Nanobody mutations at an interface with chloramphenicol acetyltransferase

Target, chloramphenicol acetyltransferase: MKKIEFGSVHRKKHFDFFNGMNHPHFNITANIEITAFVKYVKASELPLTFSLVYLLSKTANDIPEFRWRIRNGSIIEHESVHPSFTVPTDEADVFSFCTVDHAEKASDFIKRAQKVKEDMKKNPSMEDEPGRDDFLFMSAIPWISFTGIQHAMSYHPHDSVPRISWGRFFGQSGATLMPLSVQAHHALVDGWHMGQFFQTFEEMAKNPSAYLQ

Starting nanobody, numbered sequentially along the chain: QVQLVESGGGLVQAGGSLRLSCAASRYLSWMVVLAWFRRAPGKEREFVAAIIAASGLTYYADSVKGRFTISRDHAKNTVSLQMNSLRPEDTAVYYCAIMAGMMISPEERGYGYWGQGTRVTVSA

Predicted structure:
């Protein structure tokens, strides 16, 4: 990881302004067409949740500001950020959880995710390093096709880990849509980076064979 | 599978304090909600308190607000319930429970992992 030096007084001023707010996180929620993604995952017999998490993780990792974190009043940039996410179980309304390192290839990530899930059954304890903030927190909200969601946050001290959630898939005009929510610290991420996130993810979901290798 | 073991229960006089602890058999990710429930004699199990690991945000049943504090020790893989100003109506078996995610629920539904409970008795 590296400390970010502000390239201008303007960028430092924006950081200071938003980092001083009572509610510095903001959220964008939009429906994303995932018709091609769902079809490809089914035909390829890929795990749905792990494939979805990979694409979301790749999207965030491809945008530097989603790899930024606030530490001691400064910005640091991680080389990679790693999804920590919920996984459905065979029991209704019961979820498990995984933290899986991001990988360049989807196949490597999916293998890692499956191994982590299996190792939890065999070896029920797993250590995370204290003080890590190189996560992306992700969860499914499978009961509703939400039109908006906002996660409750403790903003002080500096909680700068992005939150990503998706809702129940639904059909509309022959397409399959997924509600997608992204919540990020506005001192680090602005509307442009959010636009990049949603557009990049949608491109990957529309071309899954190019990104789920 | 996660196994949960509560400890710290016992007998205490009204107005006293007690600290419950819950240890998990495996390291818990940030993507969990940890909660305490209780069952008083002859009553249904009811929600007491919860904490979202990822944010540290807490939520309390009205009957315990201001008296009980839930906290999480990430390094020790435990969740605790500090119970102050105890009343006889706090007498119950206390259970810790875990749900995956970032949203608190006061309902038992969704909590997939439960401890066996620890008894707290508050004498008048």
């Amino acid at each position: 990881m590296k400390k970010i030096e502000f390239g201008s007084v303007h960028r430092k001023k924006h950081f200071d302004f938003f980092n001083g707010m009572n509610h510095p996180h903001f959220n964008i929620t939009a429906n994303i067409e995932i018709t091609a993604f769902v079809k490809y995952v089914k035909a390829s017999e890929l795990p749905l949740t792990f494939s979805l998490v990979y694409l979301l993780s790749k999207t965030a990792n491809d945008i530097p500001e989603f790899r930024w974190r606030i530490r001691n009043g400064s910005i640091i940039e991680h080389e990679s950020v790693h999804p920590s996410f919920t996984v459905p179980t065979d029991e209704a309304d019961v979820f498990s959880f995984c933290t899986v390192d991001h990988a360049e290839k989807a196949s490597d990530f999916i293998k890692r995710a499956q191994k982590v899930k299996e190792d939890m059954k065999k070896n029920p304890s797993m250590e995370d390093e204290p003080g890590r903030d190189d996560f992306l927190f992700m969860s499914a909200i499978p009961w509703i096709s939400f039109t908006g969601i906002q996660h409750a946050m403790s903003y002080h001290p500096h909680d700068s880990v992005p939150r990503i959630s998706w809702g129940r898939f639904f059909g509309q005009s022959g397409a399959t849509l997924m509600p997608l929510s992204v919540q990020a610290h506005h001192a680090l991420v602005d509307g442009w980076h959010m636009g990049q996130f949603f557009q990049t993810f949608e491109e990957m979901a529309k071309n899954p064979s190019a990104y789920l290798q | 599978q996660v196994q949960l073991v509560e400890s710290g229960g016992g007998l205490v006089q009204a107005g006293g304090s007690l600290r419950l602890s819950c240890a998990a058999s495996r390291y818990l990710s940030w993507m969990v909600v940890l909660a305490w429930f209780r069952r008083a004699p002859g009553k249904e199990r009811e929600f007491v308190a919860a904490i979202i690991a990822a944010s540290g945000l807490t939520y309390y049943a009205d009957s315990v607000k201001g008296r009980f504090t839930i906290s999480r020790d990430h390094a020790k893989n435990t969740v605790s319930l500090q119970m102050n100003s105890l009343r006889p109506e706090d007498t119950a078996v206390y259970y810790c429970a875990i749900m995956a995610g970032m949203m608190i629920s006061p309902e038992e539904r969704g909590y997939g992992y439960w401890g066996q409970g620890t008894r707290v008795t508050v004498s008048a």

All structures and binding outcomes here are computed predictions, and none is an experimental measurement.

1. The first mutant changes the binder's Leu57 to Arg in CDR2, where the leucine rests against the target's loop residues Ala152, Met153 and Ser154. The mutation is predicted to be harmful, so the starting design stays. The model cannot place this mutant reliably, and a likely reason is that a long, charged side chain suits this uncharged patch poorly.

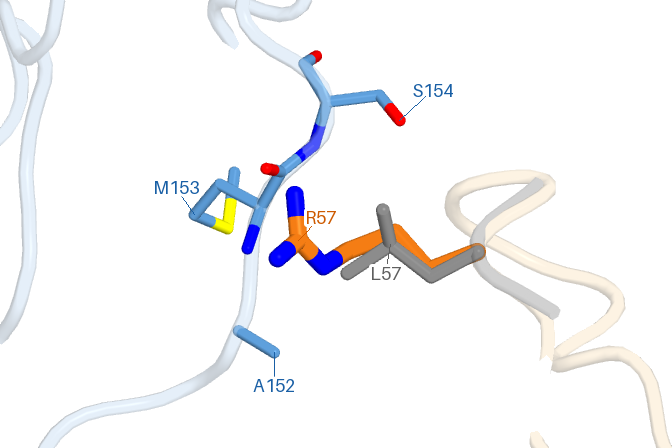
Leu57 to Arg, overlaid on the earlier pose, with the old side chain gray, the new one orange, and target Ala152, Met153 and Ser154 blue. Each close-up shows one of several predicted models, with close polar atoms joined by dashes; only those that persist from model to model count as bonds in the text.

2. Next is Met31 to Ser in CDR1. The methionine lies across the target's strand residues Ser84, Phe85, Phe137, Met138 and Ser139. This mutant is a poorer predicted binder and is set aside. Its position on the target is uncertain, but serine is probably too short and polar to cover the same surface.

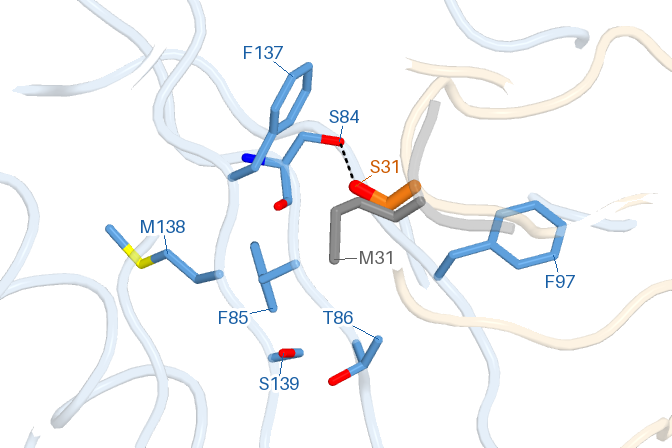
Met31 to Ser, with target residues including Ser84, Phe85, Phe137 and Met138.

3. Leu28 to Tyr alters a CDR1 residue that touches target Phe97. The change is predicted to be harmless, but brings no gain and is not kept. The tyrosine finds no lasting contact, while binder Tyr27 takes over from Arg26 against target Met120. The leucine's contact therefore seems dispensable.

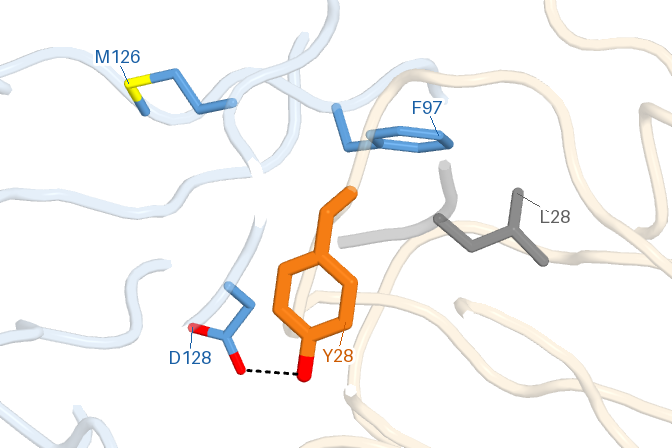
Leu28 to Tyr beside target Phe97, Met126 and Asp128.

4. In CDR3, Ala100 to Pro replaces a small residue lying against the target strand of Phe95, Ser96 and Phe97. The calculation disfavors it, and alanine stays. No dependable complex emerges; proline's ring may crowd the strand or restrict the shape of the binder's loop.

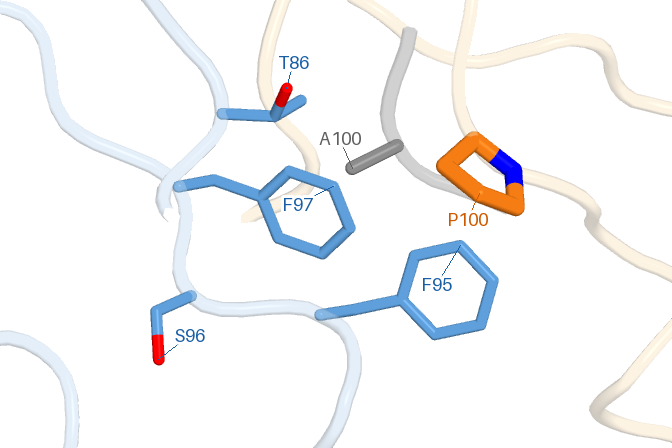
Ala100 to Pro near target Thr86, Phe95, Ser96 and Phe97.

5. Trp30 to Leu changes the CDR1 residue that meets target Phe135 and Phe137. The mutant is about equal by the score, and tryptophan is retained. Leucine reaches both rings, although binder Met31 loses touch with target Met138. A smaller hydrophobic side chain appears sufficient here.

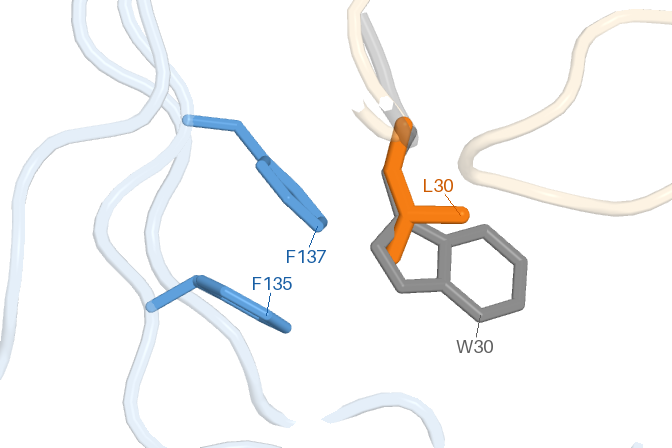
Trp30 to Leu with target Phe135 and Phe137.

6. Leu57 to Phe returns to the binder's contact with target Ala152, Met153 and Ser154. It is favored by the calculation and becomes the best design so far. The ring rests on Ala152 alone, so the contacts do not readily explain the gain. Taken with the arginine mutant, it suggests a preference for a nonpolar side chain.

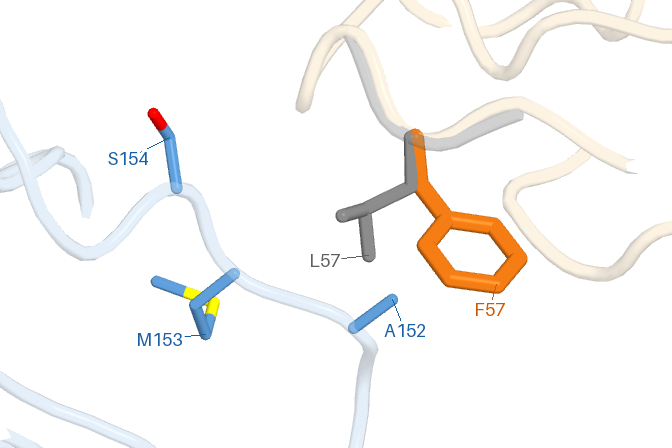
Leu57 to Phe beside target Ala152, Met153 and Ser154.

7. With Phe57 in place, the next mutation is Met102 to His in CDR3. The methionine reaches target Phe137, His151 and Arg163. By the model, this mutant is far less likely to bind, and it is dropped. It has no clear binding arrangement, perhaps because a rigid, polar ring cannot fit where flexible methionine does.

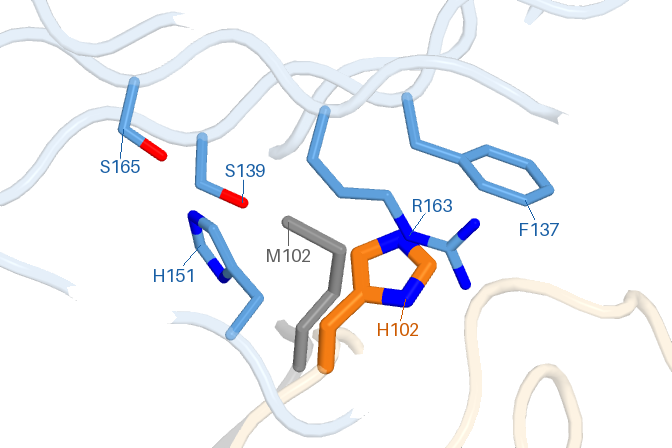
Met102 to His among target Phe137, Ser139, His151, Arg163 and Ser165.

8. This mutant combines Ala54 to Asp with Ala100 to Asp. Ala54, in CDR2, touches target Phe137 and hydrogen bonds through its backbone to target Arg163, while Ala100 lies along target Phe95, Ser96 and Phe97. The pair is predicted to be very harmful and is discarded. The model gives no trustworthy placement. Burying carboxylates against aromatic rings is probably costly, though the two effects cannot be separated.

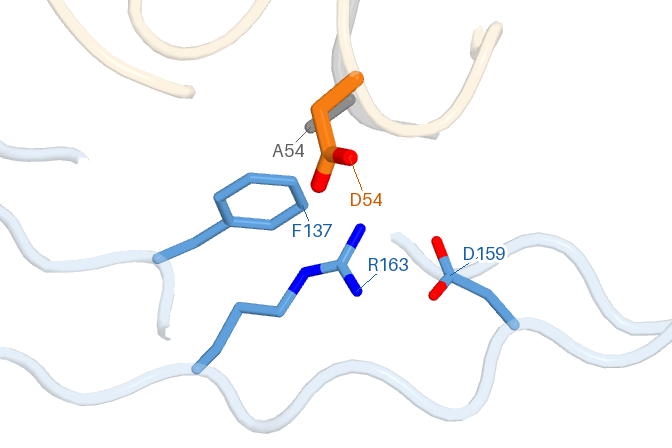
Ala54 to Asp, overlaid on the earlier pose, with target Phe137, Asp159 and Arg163.

9. Arg26 to Gln in CDR1 comes with Ser55 to Ile in CDR2. In the best design so far, the arginine grazes target Lys121 and the serine sits against target Met153. The mutant is far inferior by the score, and neither change is kept. With the complex uncertain, contacts offer no explanation. Isoleucine might crowd the target loop, but either mutation could be responsible.

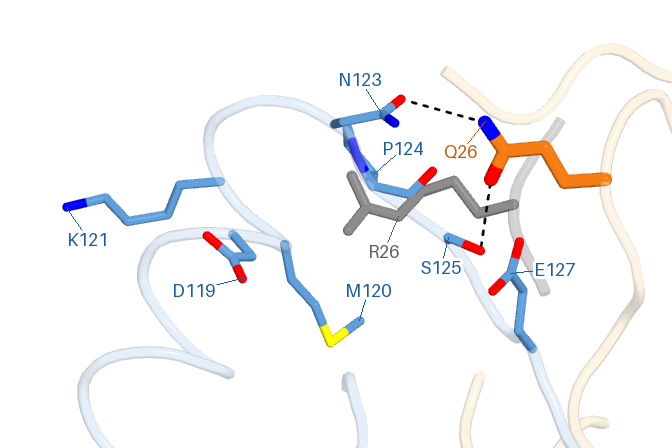
Arg26 to Gln near target residues including Met120, Lys121, Pro124 and Glu127.

10. Leu28 to Ile and Ala100 to Gly alter two binder residues that share target Phe97, with the alanine also meeting Phe95 and Ser96. The result is a poorer predicted binder, which is set aside. Ile28 only brushes Phe97, and Gly100 scarcely reaches target Thr86 and Phe95. Binder Ser29 gains a hydrogen bond to target Ser84, but Met102 loses target Phe137. Looser packing plausibly outweighs the new bond.

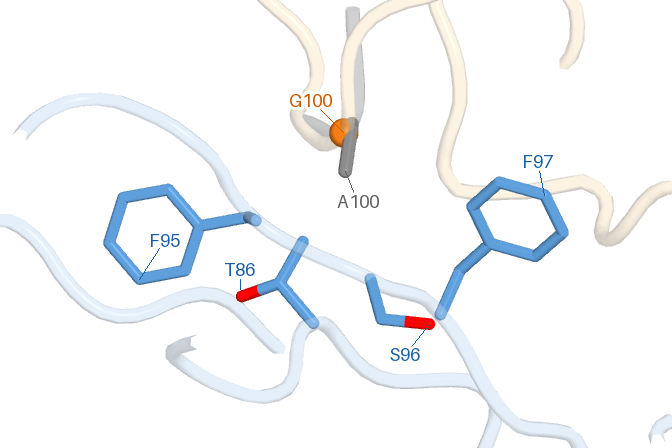
Ala100 to Gly with target Thr86, Phe95, Ser96 and Phe97.

11. Gly110 to Leu adds a side chain in CDR3, where glycine makes only glancing contact with target Asp93. The mutation is predicted to be helpful and joins Phe57 in the best design so far. Leucine now lies against Asp93, probably filling space beside this target loop that glycine leaves empty.

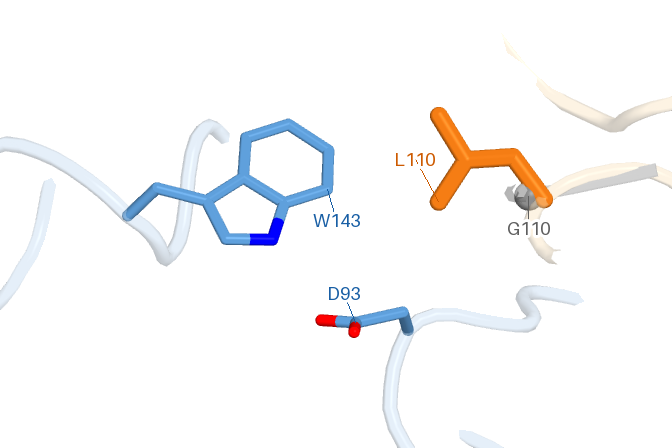
Gly110 to Leu beside target Asp93 and Trp143.

12. Gly101 to Thr also adds a side chain in CDR3, at a residue just within reach of target Thr86. The calculation strongly disfavors it, so glycine stays. The model settles on no convincing complex. There may be no room for a branched side chain, or the loop may need backbone angles that glycine adopts most easily.

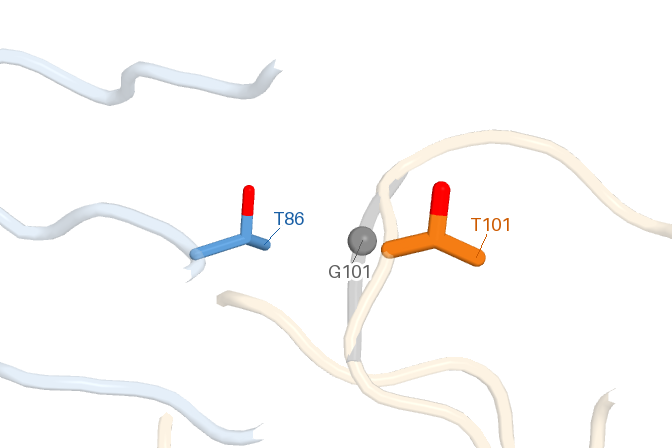
Gly101 to Thr near target Thr86.

13. Ser29 to Asn in CDR1 is paired with Met102 to Val. The serine touches target Phe97, and the methionine meets target Phe137, His151 and Arg163. This is a much poorer predicted binder and is not carried forward. Its placement is unresolved. Valine may lack methionine's reach and asparagine may crowd the serine's site, but neither effect is isolated.

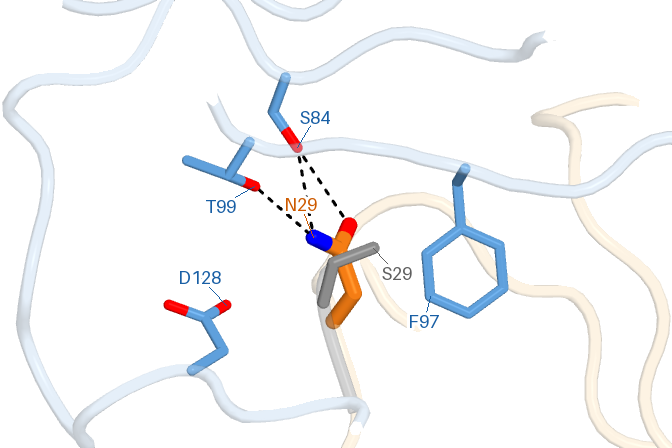
Ser29 to Asn among target Ser84, Phe97, Thr99 and Asp128.

14. Tyr27 to Asn in CDR1 accompanies Ala100 to Asn. The tyrosine lies against target Glu127 and Asp128 and hydrogen bonds to the latter's backbone; the alanine faces target Phe95, Ser96 and Phe97. Together they are predicted to be very harmful, and both are dropped. No reliable structure of the complex results. Loss of the aromatic ring, a larger polar group at position 100, or both could be the cause.

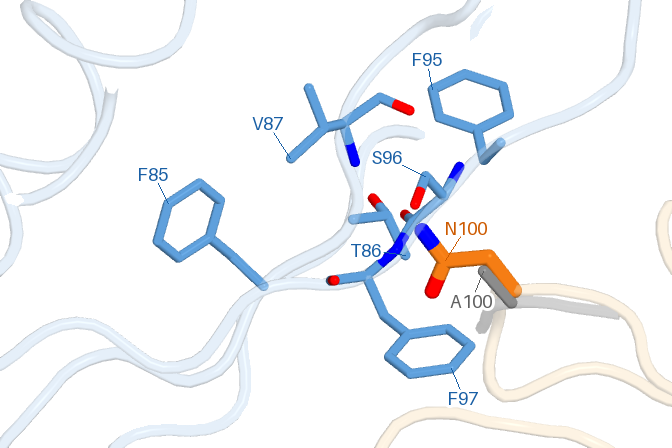
Ala100 to Asn, overlaid on the earlier pose, with target residues including Thr86, Phe95, Ser96 and Phe97.

15. Ser29 to Leu enlarges a binder residue that rests on target Phe97. The mutant is far inferior by the score, so serine remains. Leucine still touches Phe97, and binder Val2 and Tyr113 join it there. However, Tyr27 loses its packing against target Asp128, and Ala54 loses its backbone hydrogen bond to target Arg163. The extra bulk seems to shift the binder, so that new hydrophobic contacts come at a cost elsewhere.

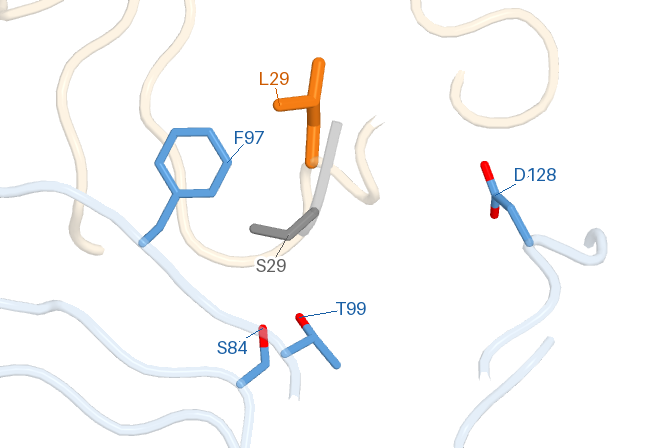
Ser29 to Leu among target Ser84, Phe97, Thr99 and Asp128.

16. Arg26 to Gly is combined with Leu110 to Phe. The arginine at this stage touches target Pro124, and the leucine touches target Asp93. By the model the mutant is more likely to bind, and it becomes the best design so far. Gly26 skims target Pro124, Ser125 and Met126, while Phe110 keeps Asp93 and adds target Trp143. Binder Tyr27 moves from target Asp128 to Phe97, binder Tyr113 also reaches Phe97, and binder Arg109 gains packing against Asp93. Both the new aromatic contact and a more flexible CDR1 may contribute, so the credit belongs to the pair.

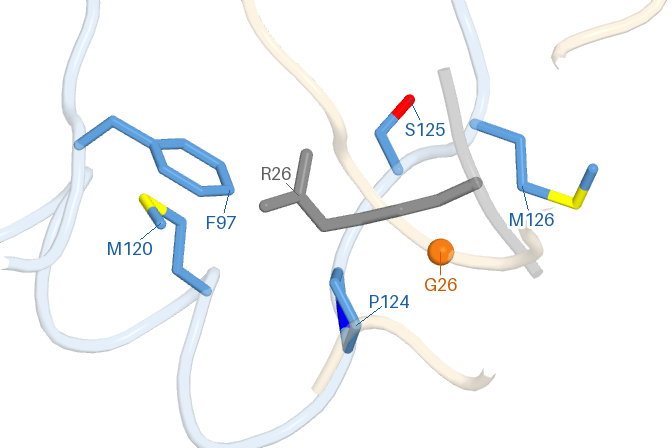
Arg26 to Gly with target Phe97, Met120, Pro124, Ser125 and Met126.

17. Met102 to Glu changes the binder's contact with target Phe137, His151 and Arg163. It is strongly disfavored by the calculation, and methionine stays. Although glutamate could in principle pair with Arg163, the model finds no well-defined way to bind. As with histidine and valine, the likely problem is the loss of a side chain that is at once long, flexible and nonpolar.

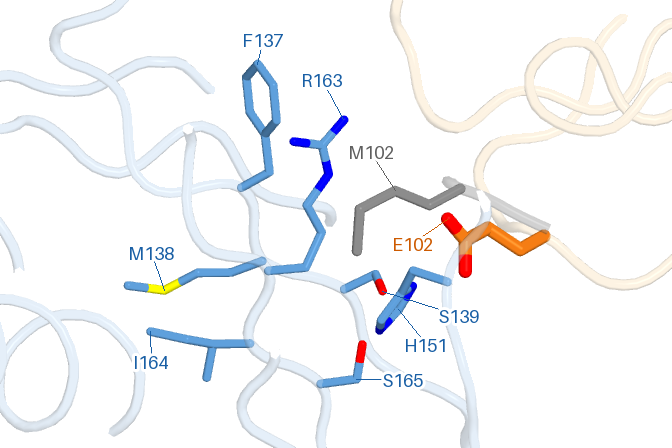
Met102 to Glu among target residues including Phe137, His151 and Arg163.

18. Gly26 to Glu and Tyr27 to Val change neighbors in CDR1. The glycine lightly touches the target loop from Pro124 through Met126. The tyrosine rests on target Phe97 and Met120, hydrogen bonds to the side chain and backbone of Thr99, and makes a backbone-to-backbone hydrogen bond with Ser125. The mutant is a poorer predicted binder and is not kept. Glu26 sits near the like charge of target Glu127, and Val27 holds no consistent contact. Repulsion and the lost tyrosine interactions may both matter.

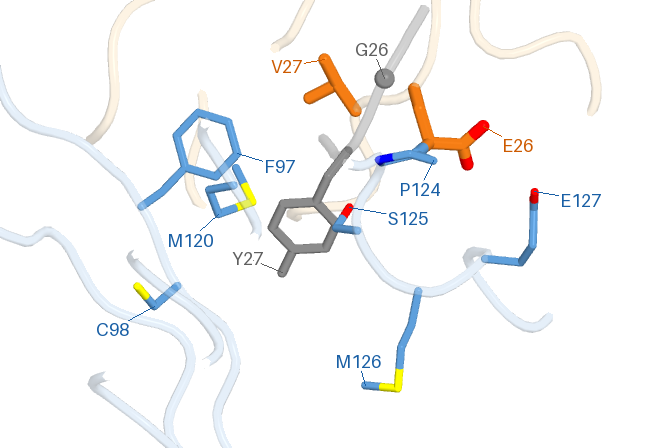
Gly26 to Glu and Tyr27 to Val, with target residues including Phe97, Met120, Ser125 and Glu127.

The best design overall is mutant 16, which differs from the start by Arg26 to Gly, Leu57 to Phe and Gly110 to Phe. It is a far better predicted binder than the starting nanobody, and its modelled interface carries moderate confidence.

Final sequence: QVQLVESGGGLVQAGGSLRLSCAASGYLSWMVVLAWFRRAPGKEREFVAAIIAASGFTYYADSVKGRFTISRDHAKNTVSLQMNSLRPEDTAVYYCAIMAGMMISPEERFYGYWGQGTRVTVSA

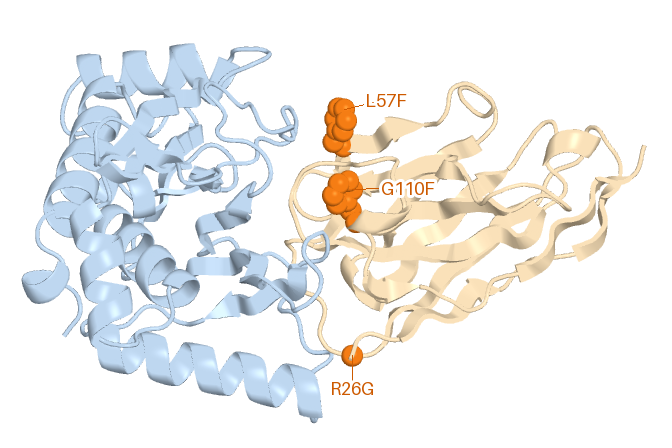
The whole final complex, with the target pale blue, the binder pale orange, and the side chains that differ from the start as orange spheres.

The predictions favor a binder that covers the target's aromatic strand surface with closely fitting, mostly nonpolar side chains. Binder Tyr27, Leu28, Ser29, Val32, Ala100 and Tyr113 gather around target Phe97, while Trp30, Met31, Ala54 and Met102 meet target Phe137. Long, flexible methionines are preferred at positions 31 and 102, and small residues at 29, 100 and 101. Positions 28 and 30 are more forgiving, accepting tyrosine and leucine respectively.

Around this core, the calculation favors phenylalanine at position 57 against target Ala152, and a large hydrophobic residue at 110 beside target Asp93 and Trp143. Glycine at 26 and a hydrogen-bonding tyrosine at 27 also look suitable, although that evidence comes from paired mutations. Binder Arg109 forms a salt bridge with target Asp93, and framework His74 hydrogen bonds to target Asp128, but no mutant tests either.

The changes to avoid, by the model, are added bulk at 29 or 101, proline at 100, polar replacements for either methionine, and arginine at 57. The paired mutants also suggest caution with acidic residues at 26, 54 and 100, where the charge would face target Glu127 or an aromatic ring.